# Nanobody mutations at the interface with a bacterial HIT domain-containing protein

The target is a bacterial HIT domain-containing protein: MSTCPFCHPQLDPSQTIVAENETCYFLMHDREQDVLVGSGVIVPKRHRATTFDLTPSEWRDTYELLHEAKSFLEKMYSPDGYTLGWNVGTASNQTVPHAHLHVIPRYADGPHAGKGLRHWLKRPE

Starting nanobody, numbered sequentially along the chain: QLQLVESGGGLVQAGGSMRLSCAASRNTDGYIMGWHRQAPGKQRELVAKIIGKLTHYADSVKGRFTISRDNTKNTVYLQMNSLKVEDTAVYYCAALDSPTDQFYWGQGTQVTVSS

The predicted pose of the binder on its target:
């Protein structure tokens, strides 16, 4: 495990720690903003491989930080909705083995508005 | 109380450039800083926002205006290029403390773009 993008976000100049609490960070990466405006992740500060490895306190902190993240995103970007999700395991394409909850604001005038997770997962291709 | 003071406004010809400054009375880390404007007879509208490295712009100014900040001076800037007559307005600096919903506003600075 030579580098983990979520263990030490303060060391990555392209990551912004938007908010945090005792056990979790809400992070936004510069690169994601070009396509997914306002998108970020909520991650435990401790290195936990998957969401199923979170402690109860880390789950509570994730819940609380998600509400903080929503409040911030409403004020900054005024989104029309959200896609929230965990990718767990290789079949779900978890490429970073540090648990991260995707927080993806959605916009009525954005690309693919009205198409959710089931739409994309049910596509033949 | 956080106090915000705008400067840099004035008269400029269409096609010209101008930079507005907003000096804060204390550190603004954690605040969503922004510029809004109000043209005569119109409602105040968002121009740009910044927190940390994150920025957001109104469609009408994208590509022409750039918001930036200097943390060592507690100052936020709005660089306005390719100015148009419709950019004529009073420009207000704003700060929002997102966790508390507390807003702070400056007094405004007039920008007049002549044809």
């Amino acid at each position: 495990m030579s580098t983990c993008p979520f263990c030490h976000p303060q060391l990555d100049p392209s990551q912004t720690i938007v908010a945090e609490n005792e056990t979790c960070y809400f992070l936004m990466h510069d690169r994601e903003q070009d396509v997914l405006v306002g998108s970020g992740v909520i991650v435990p500060k401790r290195h936990r491989a998957t969401t199923f490895d979170l402690t109860p306190s880390e789950w509570r902190d994730t819940y609380e930080l998600l509400h903080e993240a929503k409040s911030f995103l409403e004020k900054m970007y005024s989104p029309d909705g959200y896609t929230l999700g965990w990718n767990v395991g290789t079949a779900s394409n978890q490429t970073v083995p540090h648990a991260h909850l995707h927080v993806i604001p959605r916009y009525a005038d954005g690309p693919h508005a009205g198409k959710g997770l089931r739409h994309w997962l049910k596509r033949p291709e | 109380q956080l106090q915000l003071v705008e400067s840099g406004g004035g008269l400029v010809q269409a096609g010209g450039s101008m930079r507005l400054s907003c000096a804060a009375s204390r550190n603004t880390d954690g605040y969503i800083m922004g510029w809004h404007r109000q043209a005569p007879g119109k409602q105040r509208e968002l121009v740009a926002k910044i927190i940390g490295k994150l920025t957001h712009y109104a469609d009408s100014v994208k590509g022409r205006f750039t918001i930036s900040r200097d943390n060592t001076k507690n100052t936020v800037y709005l660089q306005m290029n390719s100015l148009k007559v419709e950019d004529t307005a009073v420009y207000y600096c704003a700060a929002l403390d997102s966790p508390t919903d507390q807003f702070y506003w400056g007094q405004g600075t007039q920008v007049t773009v002549s044809s």

All structures and binding effects described here are computational predictions, not measurements.

## K53E + T55L

The predicted outcome of K53E + T55L is a large loss of binding. In the starting template, binder K53 in CDR2 hydrogen-bonds to the backbone of target P13 and forms a salt bridge with target D30, while binder T55 only grazes target M76 and Y77. The candidate cannot be placed reliably on the target. Glutamate would plausibly repel D30, but neither mutation is tested alone, and neither is kept.

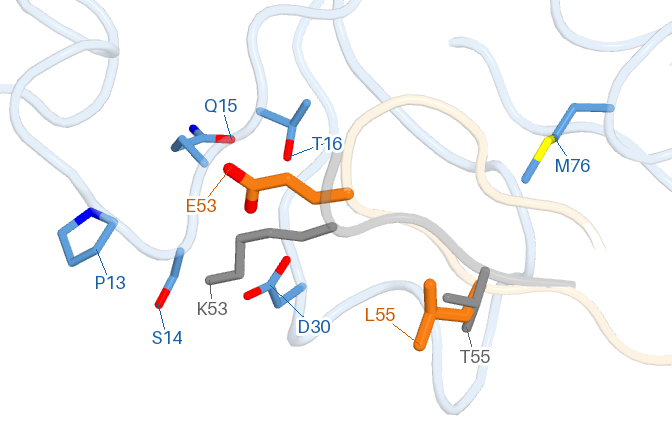
K53E + T55L laid onto the template's pose near target P13, D30 and M76, with old side chains gray, new ones orange and target residues blue. These views use one predicted model apiece and draw its polar contacts as dashes; the text follows the consensus of the predictions, so the two can differ.

## I32L + I51T

The expected effect of I32L + I51T on affinity is strongly detrimental. In the template, binder I32 in CDR1 rests against target F72, K75 and M76, and binder I51 in CDR2 also meets F72 and M76. No dependable binding mode emerges for the candidate. Reshaping one side chain while making the other smaller and polar may disrupt their shared nonpolar patch. The template stays.

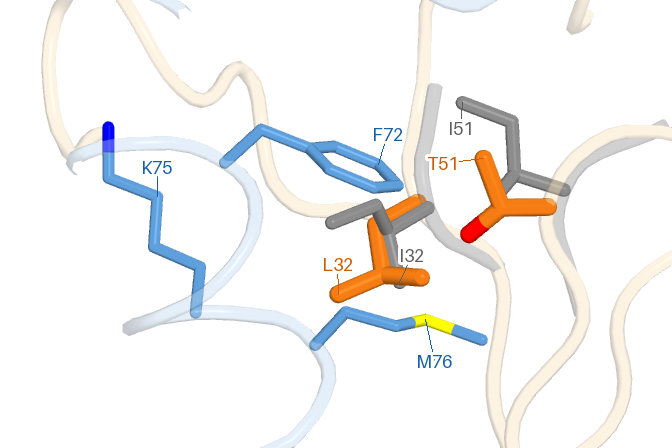
I32L + I51T superimposed on the template's pose, with target F72, K75 and M76.

## L54Y

The binding outlook for L54Y is likely negative. Binder L54 in CDR2 lies against target M28, a natural pairing of nonpolar side chains. Tyrosine brings a rigid ring and a hydroxyl that may fit poorly there, although the modelled complex is too uncertain to show this. Leucine is retained.

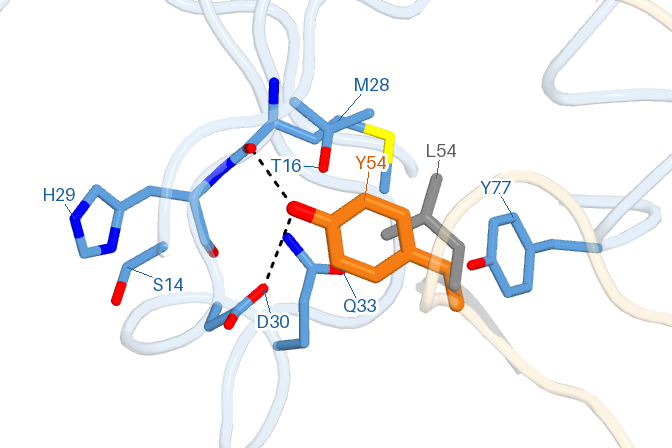
L54Y with nearby target residues, including T16, M28 and D30.

## I32L

The computed outcome of I32L alone is a large loss of binding, so this mutation is damaging even without I51T. Its contacts cannot be assigned with confidence. Leucine matches isoleucine in size but branches farther from the backbone, suggesting that the fit against target F72, K75 and M76 depends on shape. The template keeps I32.

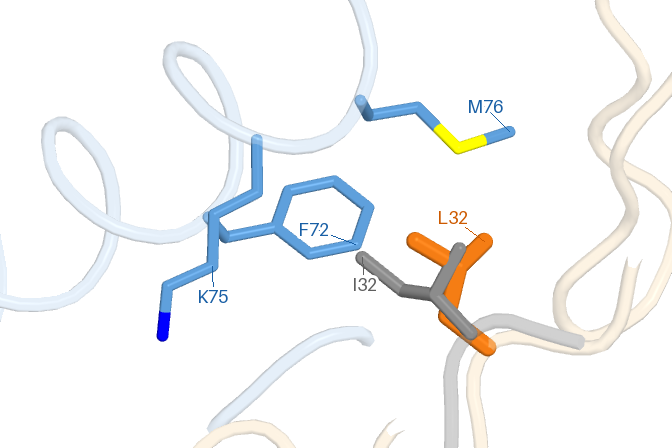
I32L beside target F72, K75 and M76.

## L54T

The predicted effect of L54T on affinity is strongly detrimental. The template's leucine reaches target M28, whereas the candidate has no well-defined position on the target. Threonine is shorter, polar and branched at the beta carbon, any of which could spoil that contact. The mutation is dropped.

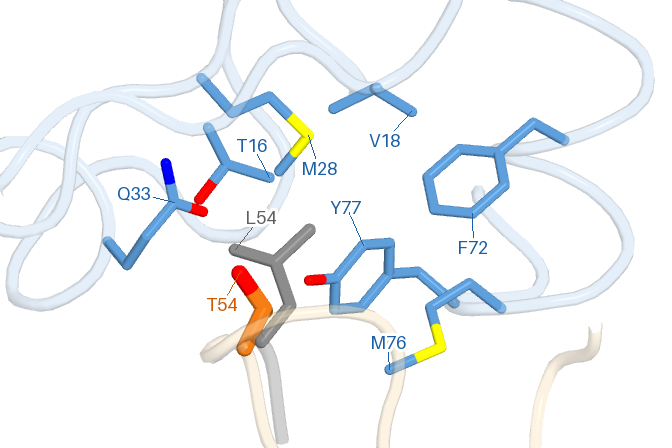
L54T laid onto the template's pose near target T16, M28 and F72.

## L54V

For L54V, the modelled binding outlook is strongly negative, again without a trustworthy arrangement of the complex. Valine resembles threonine in shape but is nonpolar, so hydrophobicity alone seems insufficient. Leucine's particular reach and shape may be what suits the surface around target M28. The template is unchanged.

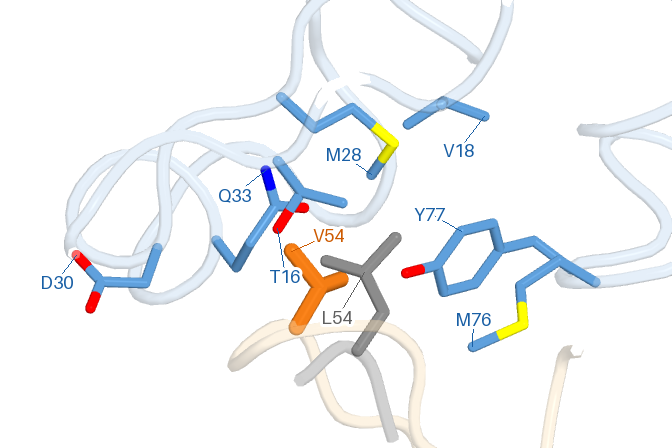
L54V among target residues including T16, V18 and M28.

## G52K

The predicted outcome of G52K is a large gain in binding. Binder G52 in CDR2 makes no lasting contact, whereas lysine lies against target T16 and hydrogen-bonds to the backbone of target I17. The neighboring binder K53 also gains contact with T16. The long side chain probably helps by tying the loop to this target strand, offering both nonpolar surface and a hydrogen-bond donor. This candidate becomes the template.

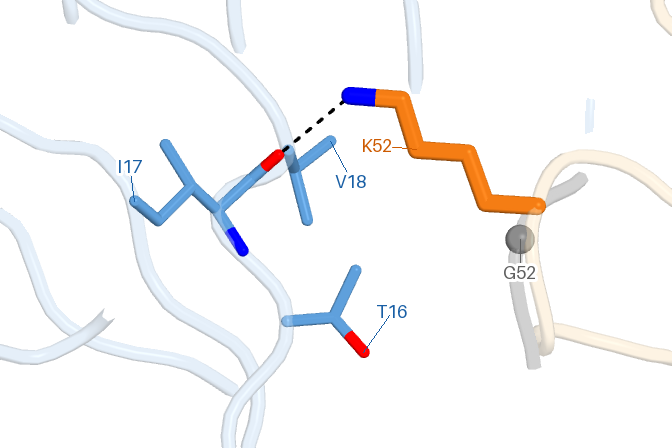
G52K beside target T16, I17 and V18.

## L54I + L96F

The expected effect of L54I + L96F on affinity is strongly detrimental. In the new template, binder L54 touches target T16, M28 and F72; isoleucine exchanges F72 for target V18. Binder position 96 in CDR3 contacts target K75 with either side chain. Elsewhere, binder K53 loses its salt bridge to target D30, and binder S98 its backbone hydrogen bond to K75. Both loops may be sitting less well, but neither mutation can be singled out. Both are discarded.

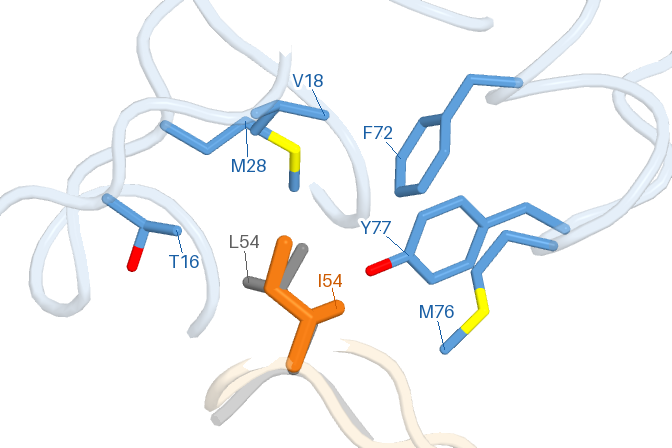
L54I with target residues including V18, M28 and F72.

## K49S

The computed binding outlook for K49S is strongly negative. Binder K49 in CDR2 hydrogen-bonds to the backbone of target K75 and M76 and also leans on M76. Serine keeps the M76 contact but loses the hydrogen bonding, presumably because it is too short to reach the carbonyls of this target helix. K49 remains in the template.

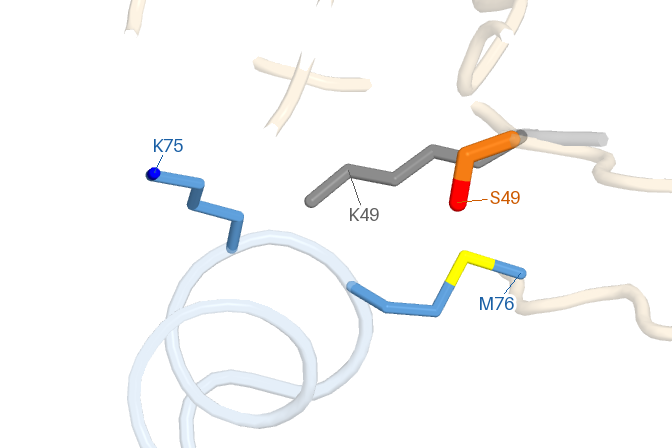
K49S beside target K75 and M76.

## S98L

The modelled outcome of S98L is a gain in binding. Binder S98 in CDR3 engages target K75 through a backbone hydrogen bond. Leucine preserves that bond and adds packing against K75. A lysine has a long hydrocarbon stem beneath its charged tip, which may explain why a nonpolar neighbor suits it. S98L joins G52K in the template.

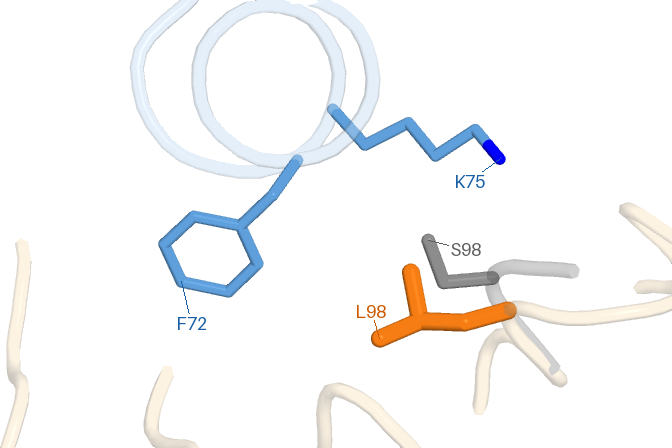
S98L beside target F72 and K75.

## L98D + D101E

The predicted effect of L98D + D101E on affinity is detrimental. Binder D98 keeps leucine's contacts with target K75 and adds a salt bridge. Binder E101, also in CDR3, retains aspartate's salt bridge to K75 and now presses against it. However, target M76 loses its contact with binder I32 and its backbone hydrogen bond with binder K49. Crowding acids around a single lysine may not repay their desolvation and these losses. The template stays.

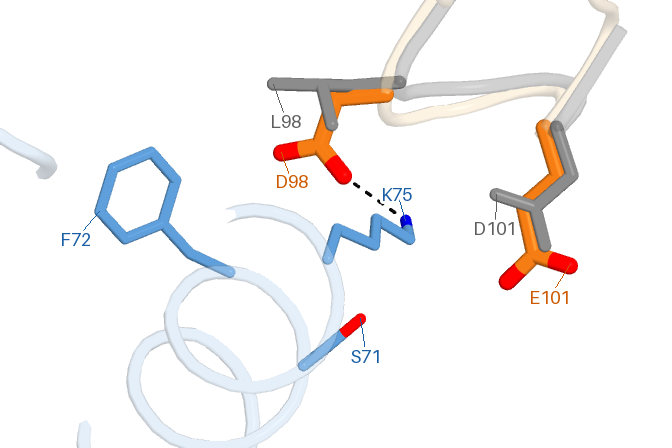
L98D + D101E with target S71, F72 and K75.

## I50L + L54G

For I50L + L54G, the predicted binding outlook is strongly negative. In the template, binder I50 only brushes target M76, while binder L54 spans target T16, M28 and F72. The candidate yields no credible bound structure. Glycine removes the side chain and loosens the loop, a plausible cause given the earlier results at position 54, though I50L may contribute. Neither is carried forward.

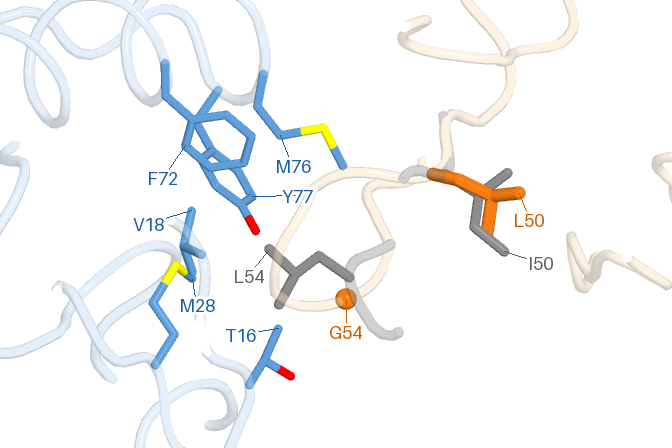
I50L + L54G superimposed on the template's pose near target T16, M28, F72 and M76.

## M33V + I51F

The computed outcome of M33V + I51F is a gain in binding. Binder F51 keeps isoleucine's contacts with target F72 and M76 and extends to target V18. Binder position 33 in CDR1 has no persistent target contact before or after. Binder I32 regains contact with F72, while hydrogen bonds are lost between binder K49 and the M76 backbone, and between the binder L98 backbone and target K75. The aromatic ring may better fill the nonpolar space between the target's strand and helix, but its effect is not separated from that of M33V. Both enter the template.

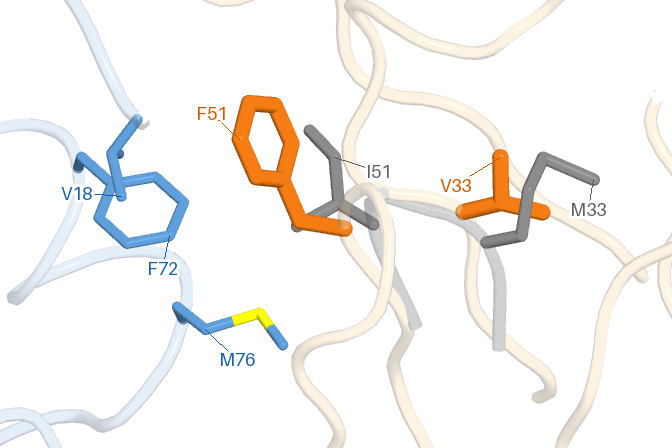
M33V + I51F with target V18, F72 and M76.

## K49Y

The expected effect of K49Y on affinity is detrimental. Tyrosine still meets target M76 but gives up lysine's hydrogen bond to the backbone of target K75. Since both small serine and bulky tyrosine fall short, lysine's flexible reach and terminal amine appear to matter more than volume. The template keeps K49.

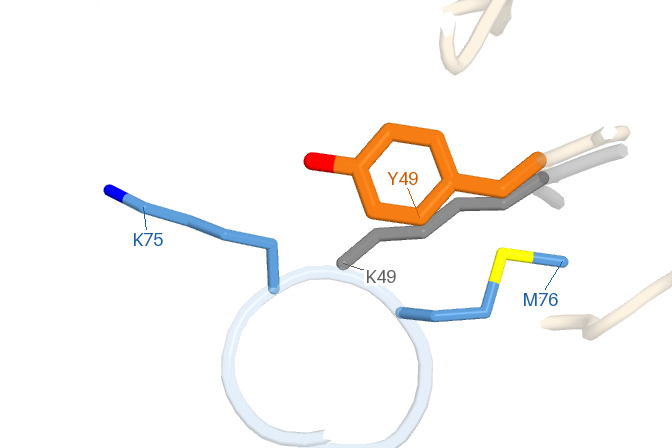
K49Y beside target K75 and M76.

## T55G + L98I

The binding outlook for T55G + L98I is likely neutral. Binder I98 contacts target F72 and K75, as leucine does in the current template. Binder position 55 stays peripheral, skimming target M76 but no longer Y77. Binder K49 recovers its hydrogen bond to the M76 backbone, while binder L54 loses touch with F72. These changes may offset one another, and the template is retained.

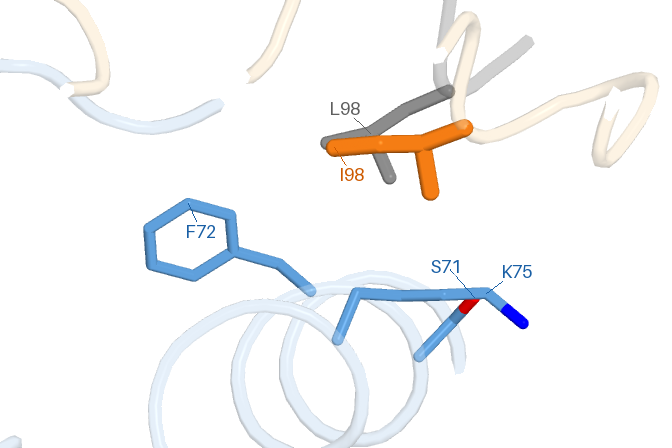
L98I beside target S71, F72 and K75.

## F103E

The predicted outcome of F103E is no real change in binding. Binder position 103 in CDR3 makes no sustained target contact as either phenylalanine or glutamate, which probably explains why such different chemistry is tolerated. The mutation is not carried forward.

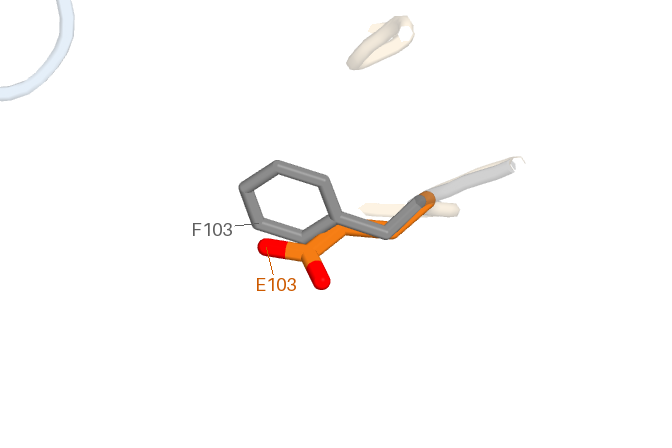
F103E, with no target residue close enough to be drawn.

## M33V + I51F + G52K + S98L

The best design of the series carries these four mutations. It has a confidently modelled interface and is predicted to bind far better than the starting nanobody.

Final sequence: QLQLVESGGGLVQAGGSMRLSCAASRNTDGYIVGWHRQAPGKQRELVAKIFKKLTHYADSVKGRFTISRDNTKNTVYLQMNSLKVEDTAVYYCAALDLPTDQFYWGQGTQVTVSS

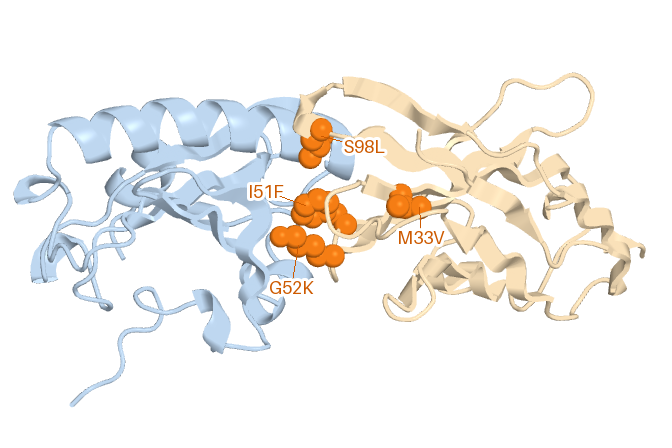
The whole final complex, with the target pale blue, the binder pale orange and the side chains of M33V + I51F + G52K + S98L as orange spheres.

The predictions favor a binder that covers the target's nonpolar surface at V18, M28, F72 and M76 with closely fitting side chains. Binder I32, F51 and L54 supply that cover, with binder H56 against target Y77. Isoleucine is preferred to leucine at position 32, and leucine to tyrosine, threonine or valine at position 54. Phenylalanine at position 51 is supported only in combination with V33.

Around this patch, the models favor binder lysines that hydrogen-bond to the target backbone: K49 to target K75, K52 to target I17 and K53 to target P13. Target K75 is best served by nonpolar contact from binder L96 and L98, together with a salt bridge from binder D101.

The predictions argue against reshaping binder positions 32 and 54 or replacing K49. Less directly, since the evidence comes from paired mutations, they also disfavor an acid at position 53 and extra negative charge around target K75. An added salt bridge does not guarantee a better design when neighboring packing and hydrogen bonds are lost.